The starting design was a 63-residue minibinder that laid its first and third helices against the target, a restriction endonuclease type IV Mrr domain-containing protein, and paired a short strand with the target's C-terminal strand.

Target sequence: MRNSSESKEHAELINMMVRHFIGQGARNVRADISGVTTPDVIHGTKQDHVPDLTVDKNGTRIILEAETSSTISDSHTASQWSLFSDAAQKAGGEFHVVVPKGYRGEAQQRATALAIKVHTIWTLS

Starting binder sequence: NEETPAEREEGERLFAAVVQALNGDASPAEARRALEAFRRFLETKGMSIDEYLRRYGERLDPQ

Predicted starting complex, target first:
Amino acid sequence: MRNSSESKEHAELINMMVRHFIGQGARNVRADISGVTTPDVIHGTKQDHVPDLTVDKNGTRIILEAETSSTISDSHTASQWSLFSDAAQKAGGEFHVVVPKGYRGEAQQRATALAIKVHTIWTLS
Amino acid sequence: NEETPAEREEGERLFAAVVQALNGDASPAEARRALEAFRRFLETKGMSIDEYLRRYGERLDPQ
Repeated sequence: MRNSSESKEHAELINMMVRHFIGQGARNVRADISGVTTPDVIHGTKQDHVPDLTVDKNGTRIILEAETSSTISDSHTASQWSLFSDAAQKAGGEFHVVVPKGYRGEAQQRATALAIKVHTIWTLS
Repeated sequence: NEETPAEREEGERLFAAVVQALNGDASPAEARRALEAFRRFLETKGMSIDEYLRRYGERLDPQ
């Protein structure tokens, strides 16, 4: 269950990444932000998921998911990351994750435990 | 303190319009209007678009 504080944390991470990618010249930016085109659904064999953010940067499709301090270990997160990592690899793109300050280690441990590739783990400085 | 909720919401709407314009979803004229409106909004806060975006990049650490 995500409370109001966690929902704001999640939205802020997405907002930060969108602004970062816009500043880097990314195109086709789709995100879970009011007034912005939602990313396309990614179909799995068991579950479908919609990523928080997708962009095209320097000819590379990036699929990105934001996690709060409390969601990195969720089973839902495992399903999303496994699907998005696989989809990114099959498309010749990259799967990225953004987490709050201090949570890079936890995110890295989760990726290792899931045996998936995460191209970049972003944190707040 | 210096930014009301209404001002924050306005900034978010203006930024979303810029994102959509840069994706090619807007005509060239609409894109220019979106960028100019956002630029003017940021100027009321003493900030350029370049500074606005740079501050977000400085707050992120890649691995």

On the binder's first helix, Phe15, Val19 and Leu22 covered a patch around target Val18, Arg19 and Ile22. Binder Tyr52, Leu53 and Tyr56 approached that same arginine from the third helix, and the tail ran alongside target Ile121 to Ser125. However plausible, the structures and binding effects described here are predictions, not measurements.

D61P, in the binder's strand, made a far poorer predicted binder than the starting design. The backbone of Asp61 had hydrogen bonded to target Arg104 and to the backbone of Thr123, whereas proline merely rested against Thr123. Binder Pro62 also lost contact with target Trp122. Proline has no amide hydrogen to donate, so it probably disrupted the strand pairing.

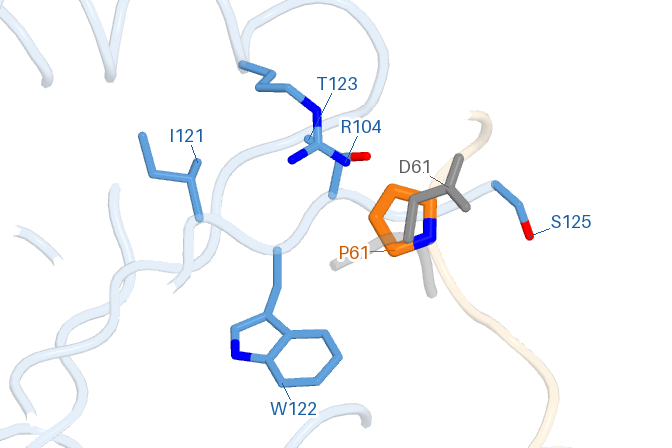
D61P, with the old side chain in gray, the new one in orange, and target residues including Arg104 and Thr123 in blue. Dashes in these pictures mark polar contacts in a single prediction; only those that persist from model to model count as bonds in the text.

With F15E, on the first helix, predicted affinity decreased sharply. The phenyl ring had lain against target Val18 and Arg19, and the glutamate variant could not be placed reliably on the target. An acid might seem a natural partner for arginine, but this site appeared to need nonpolar cover for the valine and the arginine's aliphatic stem.

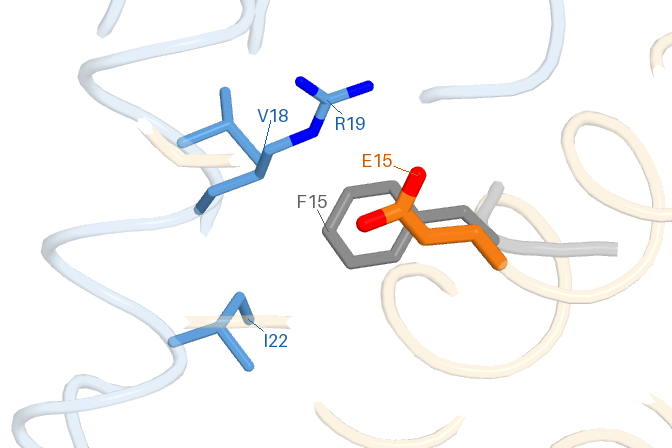
F15E beside target Val18, Arg19 and Ile22.

N23L, farther along that helix, also gave a much poorer predicted binder. Asn23 had touched target Asn28 and Val29 and hydrogen bonded to their backbone. The variant yielded no trustworthy binding arrangement to inspect, but a leucine side chain cannot make those bonds, which is the likely cause.

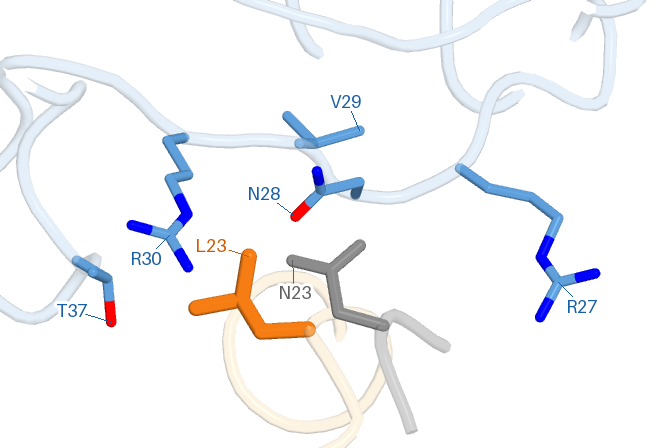
N23L near target Arg27, Asn28 and Val29.

Predicted affinity decreased with L60Y, in the binder's strand. Leu60 had nestled among target Met16, Met17, His20 and Trp122. Tyrosine left His20 and reached Val98, Thr123 and Leu124, while binder Leu53 came away from target Arg19. Touching more residues did not help, perhaps because the larger, polar-tipped ring fitted this mostly hydrophobic pocket less comfortably.

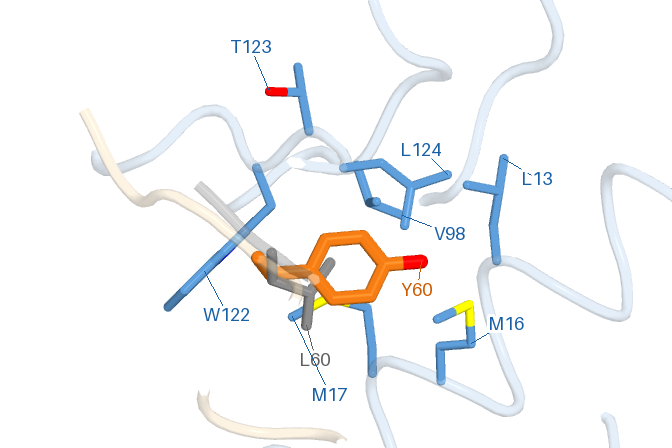
L60Y among target Met16, Met17, Val98 and Trp122.

E12D, on the first helix, produced a better predicted binder and replaced the starting design as the incumbent, the basis for subsequent changes. Binder Glu12 had only grazed target Arg19, but aspartate formed a salt bridge with it. Since the charge was unchanged, the shorter side chain presumably positioned the carboxylate better. The backbone of binder Pro62 also gained a hydrogen bond to target Arg104.

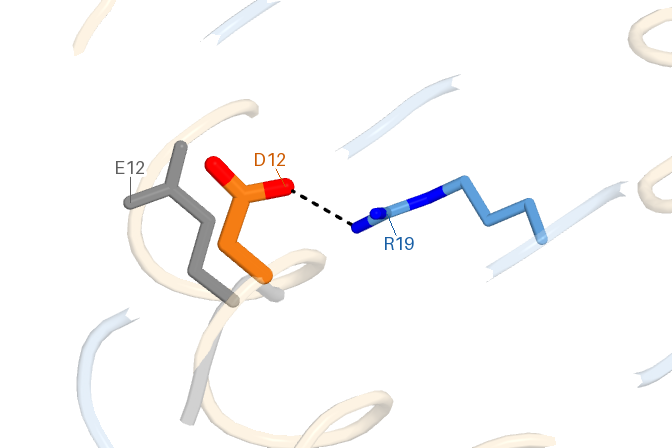
E12D next to target Arg19.

Adding D25E, in the loop after the first helix, increased predicted affinity, and this variant became the incumbent. Asp25 had scarcely reached target Thr37, while the longer glutamate hydrogen bonded to it. Binder Gln20 meanwhile gave up target Val36 and Thr37 and bonded to the backbone of Gly35, so the gain may reflect the whole local rearrangement.

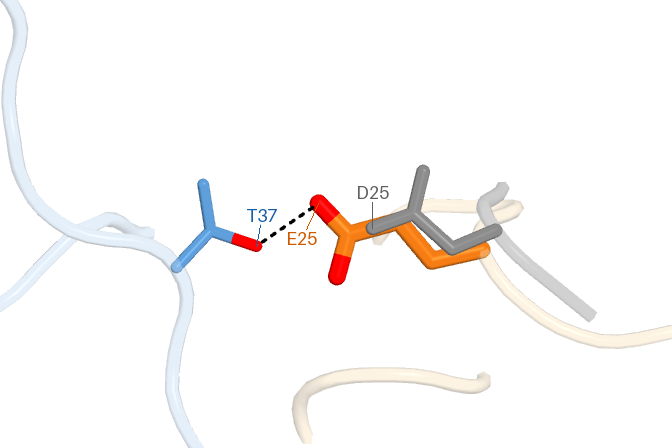
D25E with target Thr37.

R59T, at the end of the third helix, was a poorer predicted binder than the incumbent. Like arginine, threonine leaned on target Met16 and hydrogen bonded through its backbone to Ser125. With those interactions preserved, the contacts did not account for the decrease.

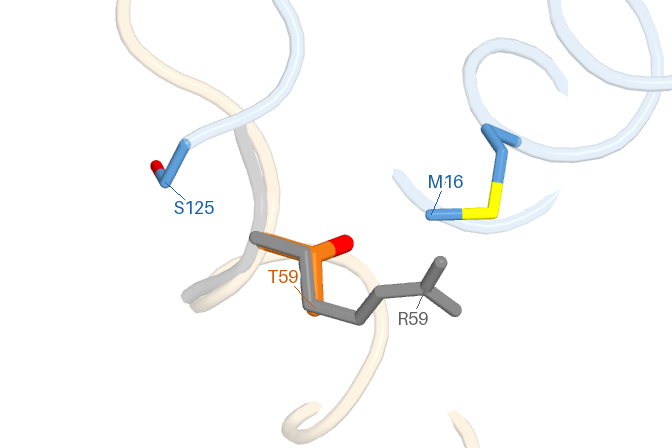
R59T alongside target Met16 and Ser125.

Predicted affinity increased with G57S, on the third helix, which joined E12D and D25E in the incumbent. Glycine had made only glancing contact with target His20, whereas serine hydrogen bonded to it, and binder Gln63 settled against target Arg104. A small hydroxyl group suits a nearby imidazole, and replacing glycine may also have steadied the helix.

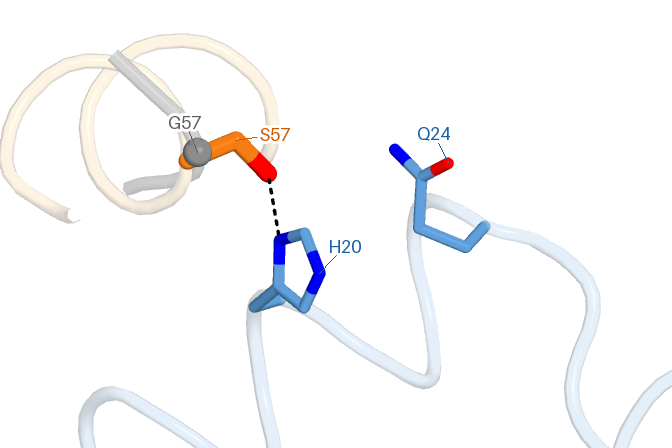
G57S near target His20 and Gln24.

L22M, on the first helix, left predicted affinity essentially unchanged and was not kept. Methionine lay against target Ile22 just as leucine had, suggesting that either could supply the nonpolar surface needed there.

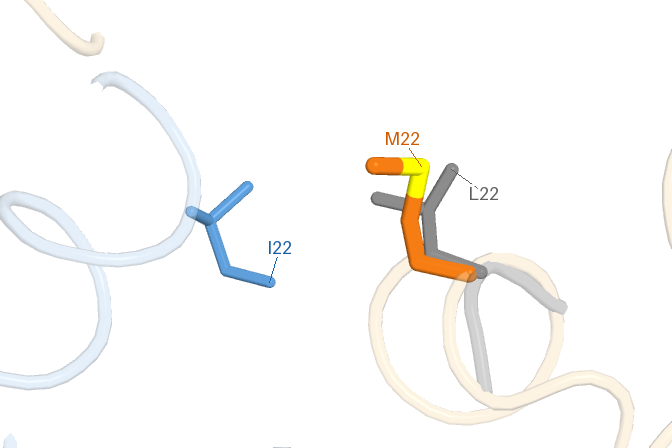
Binder change L22M beside target Ile22.

The N23Y variant was a far poorer predicted binder. Tyrosine spread across target Ile22, Arg27, Asn28 and Val29 and bonded to the backbone of Ala26, but the asparagine's bonds to the Asn28 and Val29 backbone were gone. Binder Ala16 also lost target Gly35, and binder Leu22 lost target Ile22. Taken with N23L, this suggested that added bulk could not replace a small amide matched to the loop's backbone.

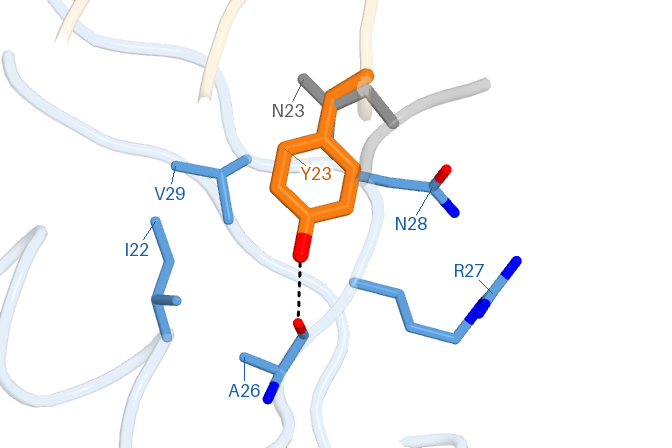
N23Y with target Ile22 and Ala26 through Val29.

Y56T, on the third helix, decreased predicted affinity. Threonine still touched both of the tyrosine's partners, target Met16 and Arg19, while binder Gln63 traded its packing against target Arg104 for a hydrogen bond to Gln108. The contacts gave no clear cause, though a short, beta-branched residue may cover less surface and sit less well in a helix.

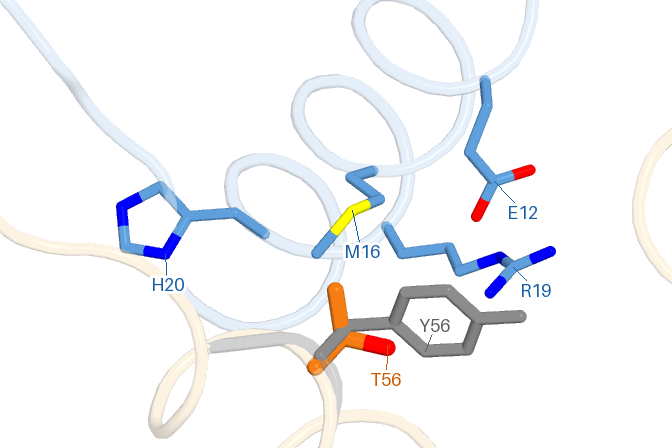
Y56T among target Glu12, Met16, Arg19 and His20.

Y56K, at the same position, was neither a better nor a poorer predicted binder, and the incumbent stayed. Lysine kept contact with target Arg19 but not Met16, and binder Ser57 now touched target His20 without a hydrogen bond. The aromatic ring thus seemed dispensable, perhaps because a long, helix-friendly side chain could stand in where threonine could not.

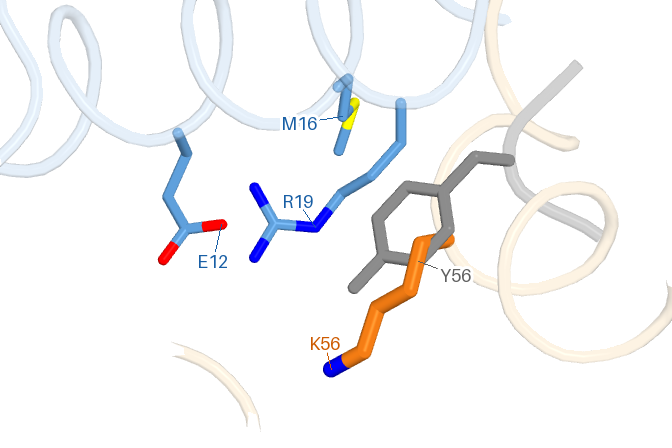
Y56K near target Glu12, Met16 and Arg19.

With F15W, the design became a poorer predicted binder. In the incumbent, Phe15 contacted target Val18, Arg19 and Ile22, and tryptophan did the same. However, binder Leu53 lost target Ile22, and binder Gln63 no longer rested on target Arg104. The larger indole may have crowded a patch that the two binder helices shared.

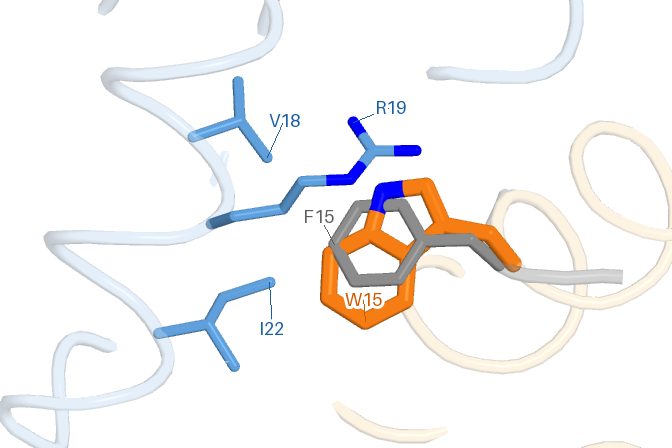
F15W against target Val18, Arg19 and Ile22.

L22I made no appreciable difference to predicted affinity and was not carried forward. The new isoleucine kept the leucine's contact with target Ile22. As with methionine, the exact shape of this hydrophobic side chain seemed to matter little.

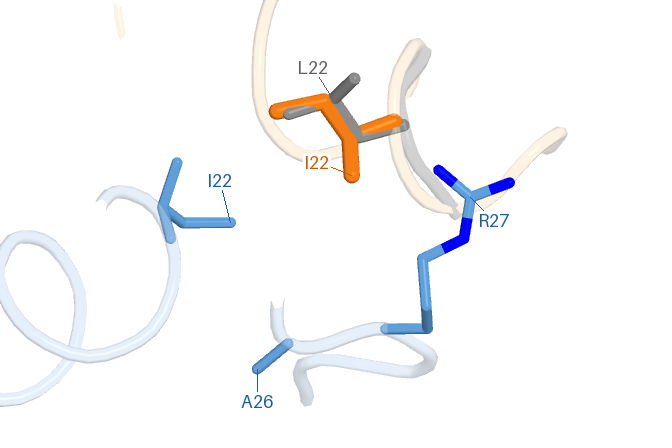
Binder change L22I with target Ile22, Ala26 and Arg27.

Y52F, on the third helix, caused a large decrease in predicted affinity. The ring still lay against target Arg19, but removing the hydroxyl removed the hydrogen bond to it. Although binder Gln20 also shifted its contacts along target Gly35 to Thr37, the missing bond to the arginine was the simplest explanation.

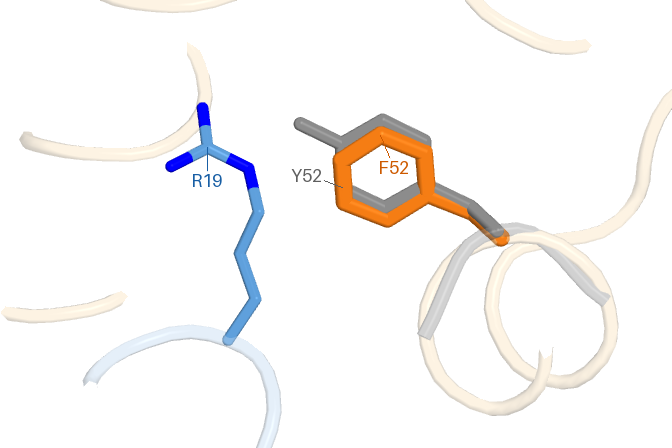
Y52F beside target Arg19.

Predicted affinity held about level with P62M, in the binder's strand, so proline stayed. Methionine retained the contact with target Trp122 and added Thr120, but neighboring binder Asp61 lost the salt bridge it made with target Arg104 in the incumbent. The gains and losses may have canceled.

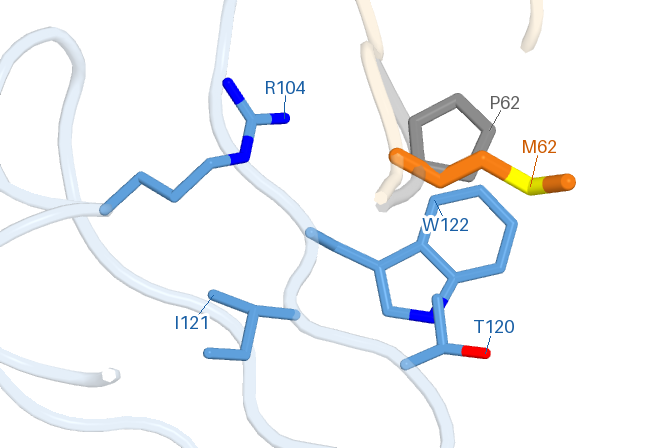
P62M near target Arg104, Thr120 and Trp122.

R59G gave a predicted binder comparable to the incumbent and was not adopted. Glycine lost the contact with target Met16 but still paired with the backbone of Ser125, to which binder Leu60 gained a hydrogen bond. Position 59 therefore seemed to work mainly through its backbone, and the earlier penalty may have come from threonine's branched shape more than from losing arginine.

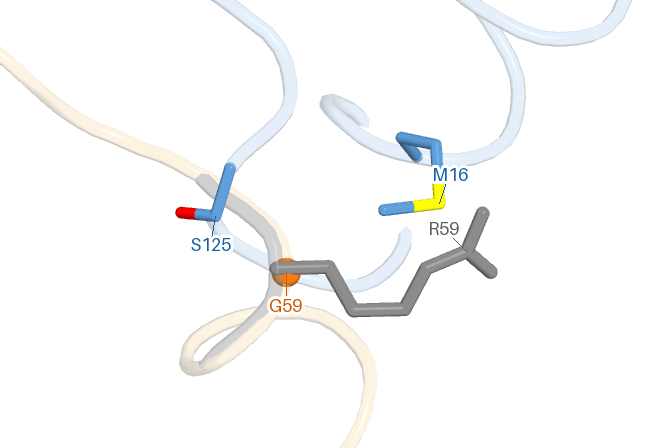
R59G with target Met16 and Ser125.

Y52D was a much poorer predicted binder. Aspartate formed a salt bridge with target Arg19 in place of the tyrosine's packing and hydrogen bond, and binder Val19 lost contact with target Ile22. Since neither a bare ring nor a charge sufficed, this position appeared to need the ring and hydroxyl together.

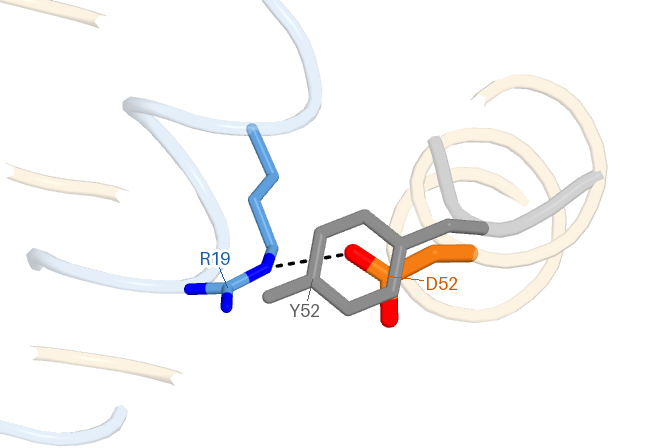
Y52D next to target Arg19.

On making F15R, predicted affinity decreased steeply. Where phenylalanine had covered target Val18, Arg19 and Ile22, the arginine variant gave no dependable placement. Repulsion from Arg19 could have contributed, but glutamate had fared badly too, so the likelier common problem was a charge on a largely nonpolar patch.

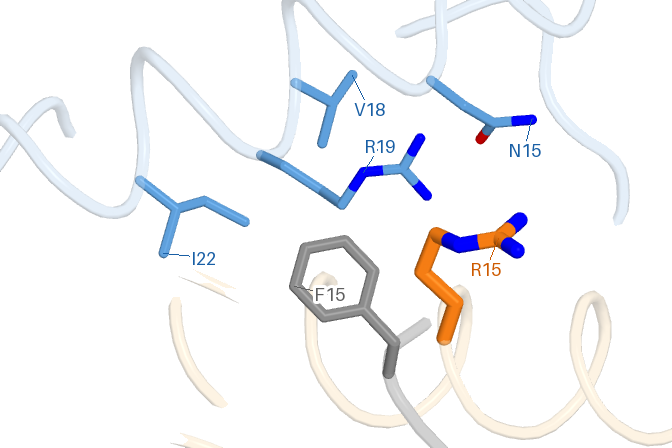
F15R among target Asn15, Val18, Arg19 and Ile22.

The best design overall carried E12D, D25E and G57S. It was a far better predicted binder than the starting design, and its interface was modeled with confidence.

Final binder sequence: NEETPAEREEGDRLFAAVVQALNGEASPAEARRALEAFRRFLETKGMSIDEYLRRYSERLDPQ

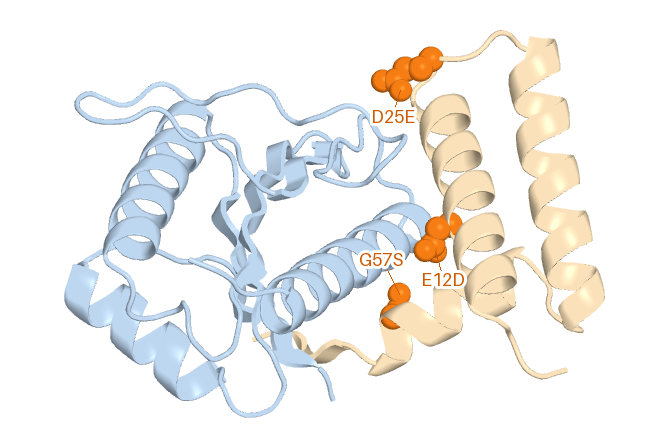
The final complex, with the target in pale blue, the binder in pale orange, and the side chains changed by E12D, D25E and G57S as orange spheres.

Against this target, the predictions favored a closely fitted hydrophobic center, with binder Phe15 on target Val18, Arg19 and Ile22, and binder Leu60 in the pocket formed by target Met16, Met17, His20 and Trp122. They strongly preferred binder Tyr52, offering both ring and hydroxyl to target Arg19, and binder Asn23, bonding to the backbone of target Asn28 and Val29. Improvement came from polar side chains of suitable length where contact had been marginal: binder Asp12, Glu25 and Ser57, facing target Arg19, Thr37 and His20 respectively.

There was more latitude elsewhere in the binder, where position 22 accepted methionine or isoleucine, 56 lysine, 59 glycine and 62 methionine. The predictions argued against charge at 15, larger rings at 15 or 60, threonine at 56 or 59, and any sacrifice of the hydrogen bonds at 23 and 52. They also disfavored proline at 61, where the binder's backbone paired with the target's strand.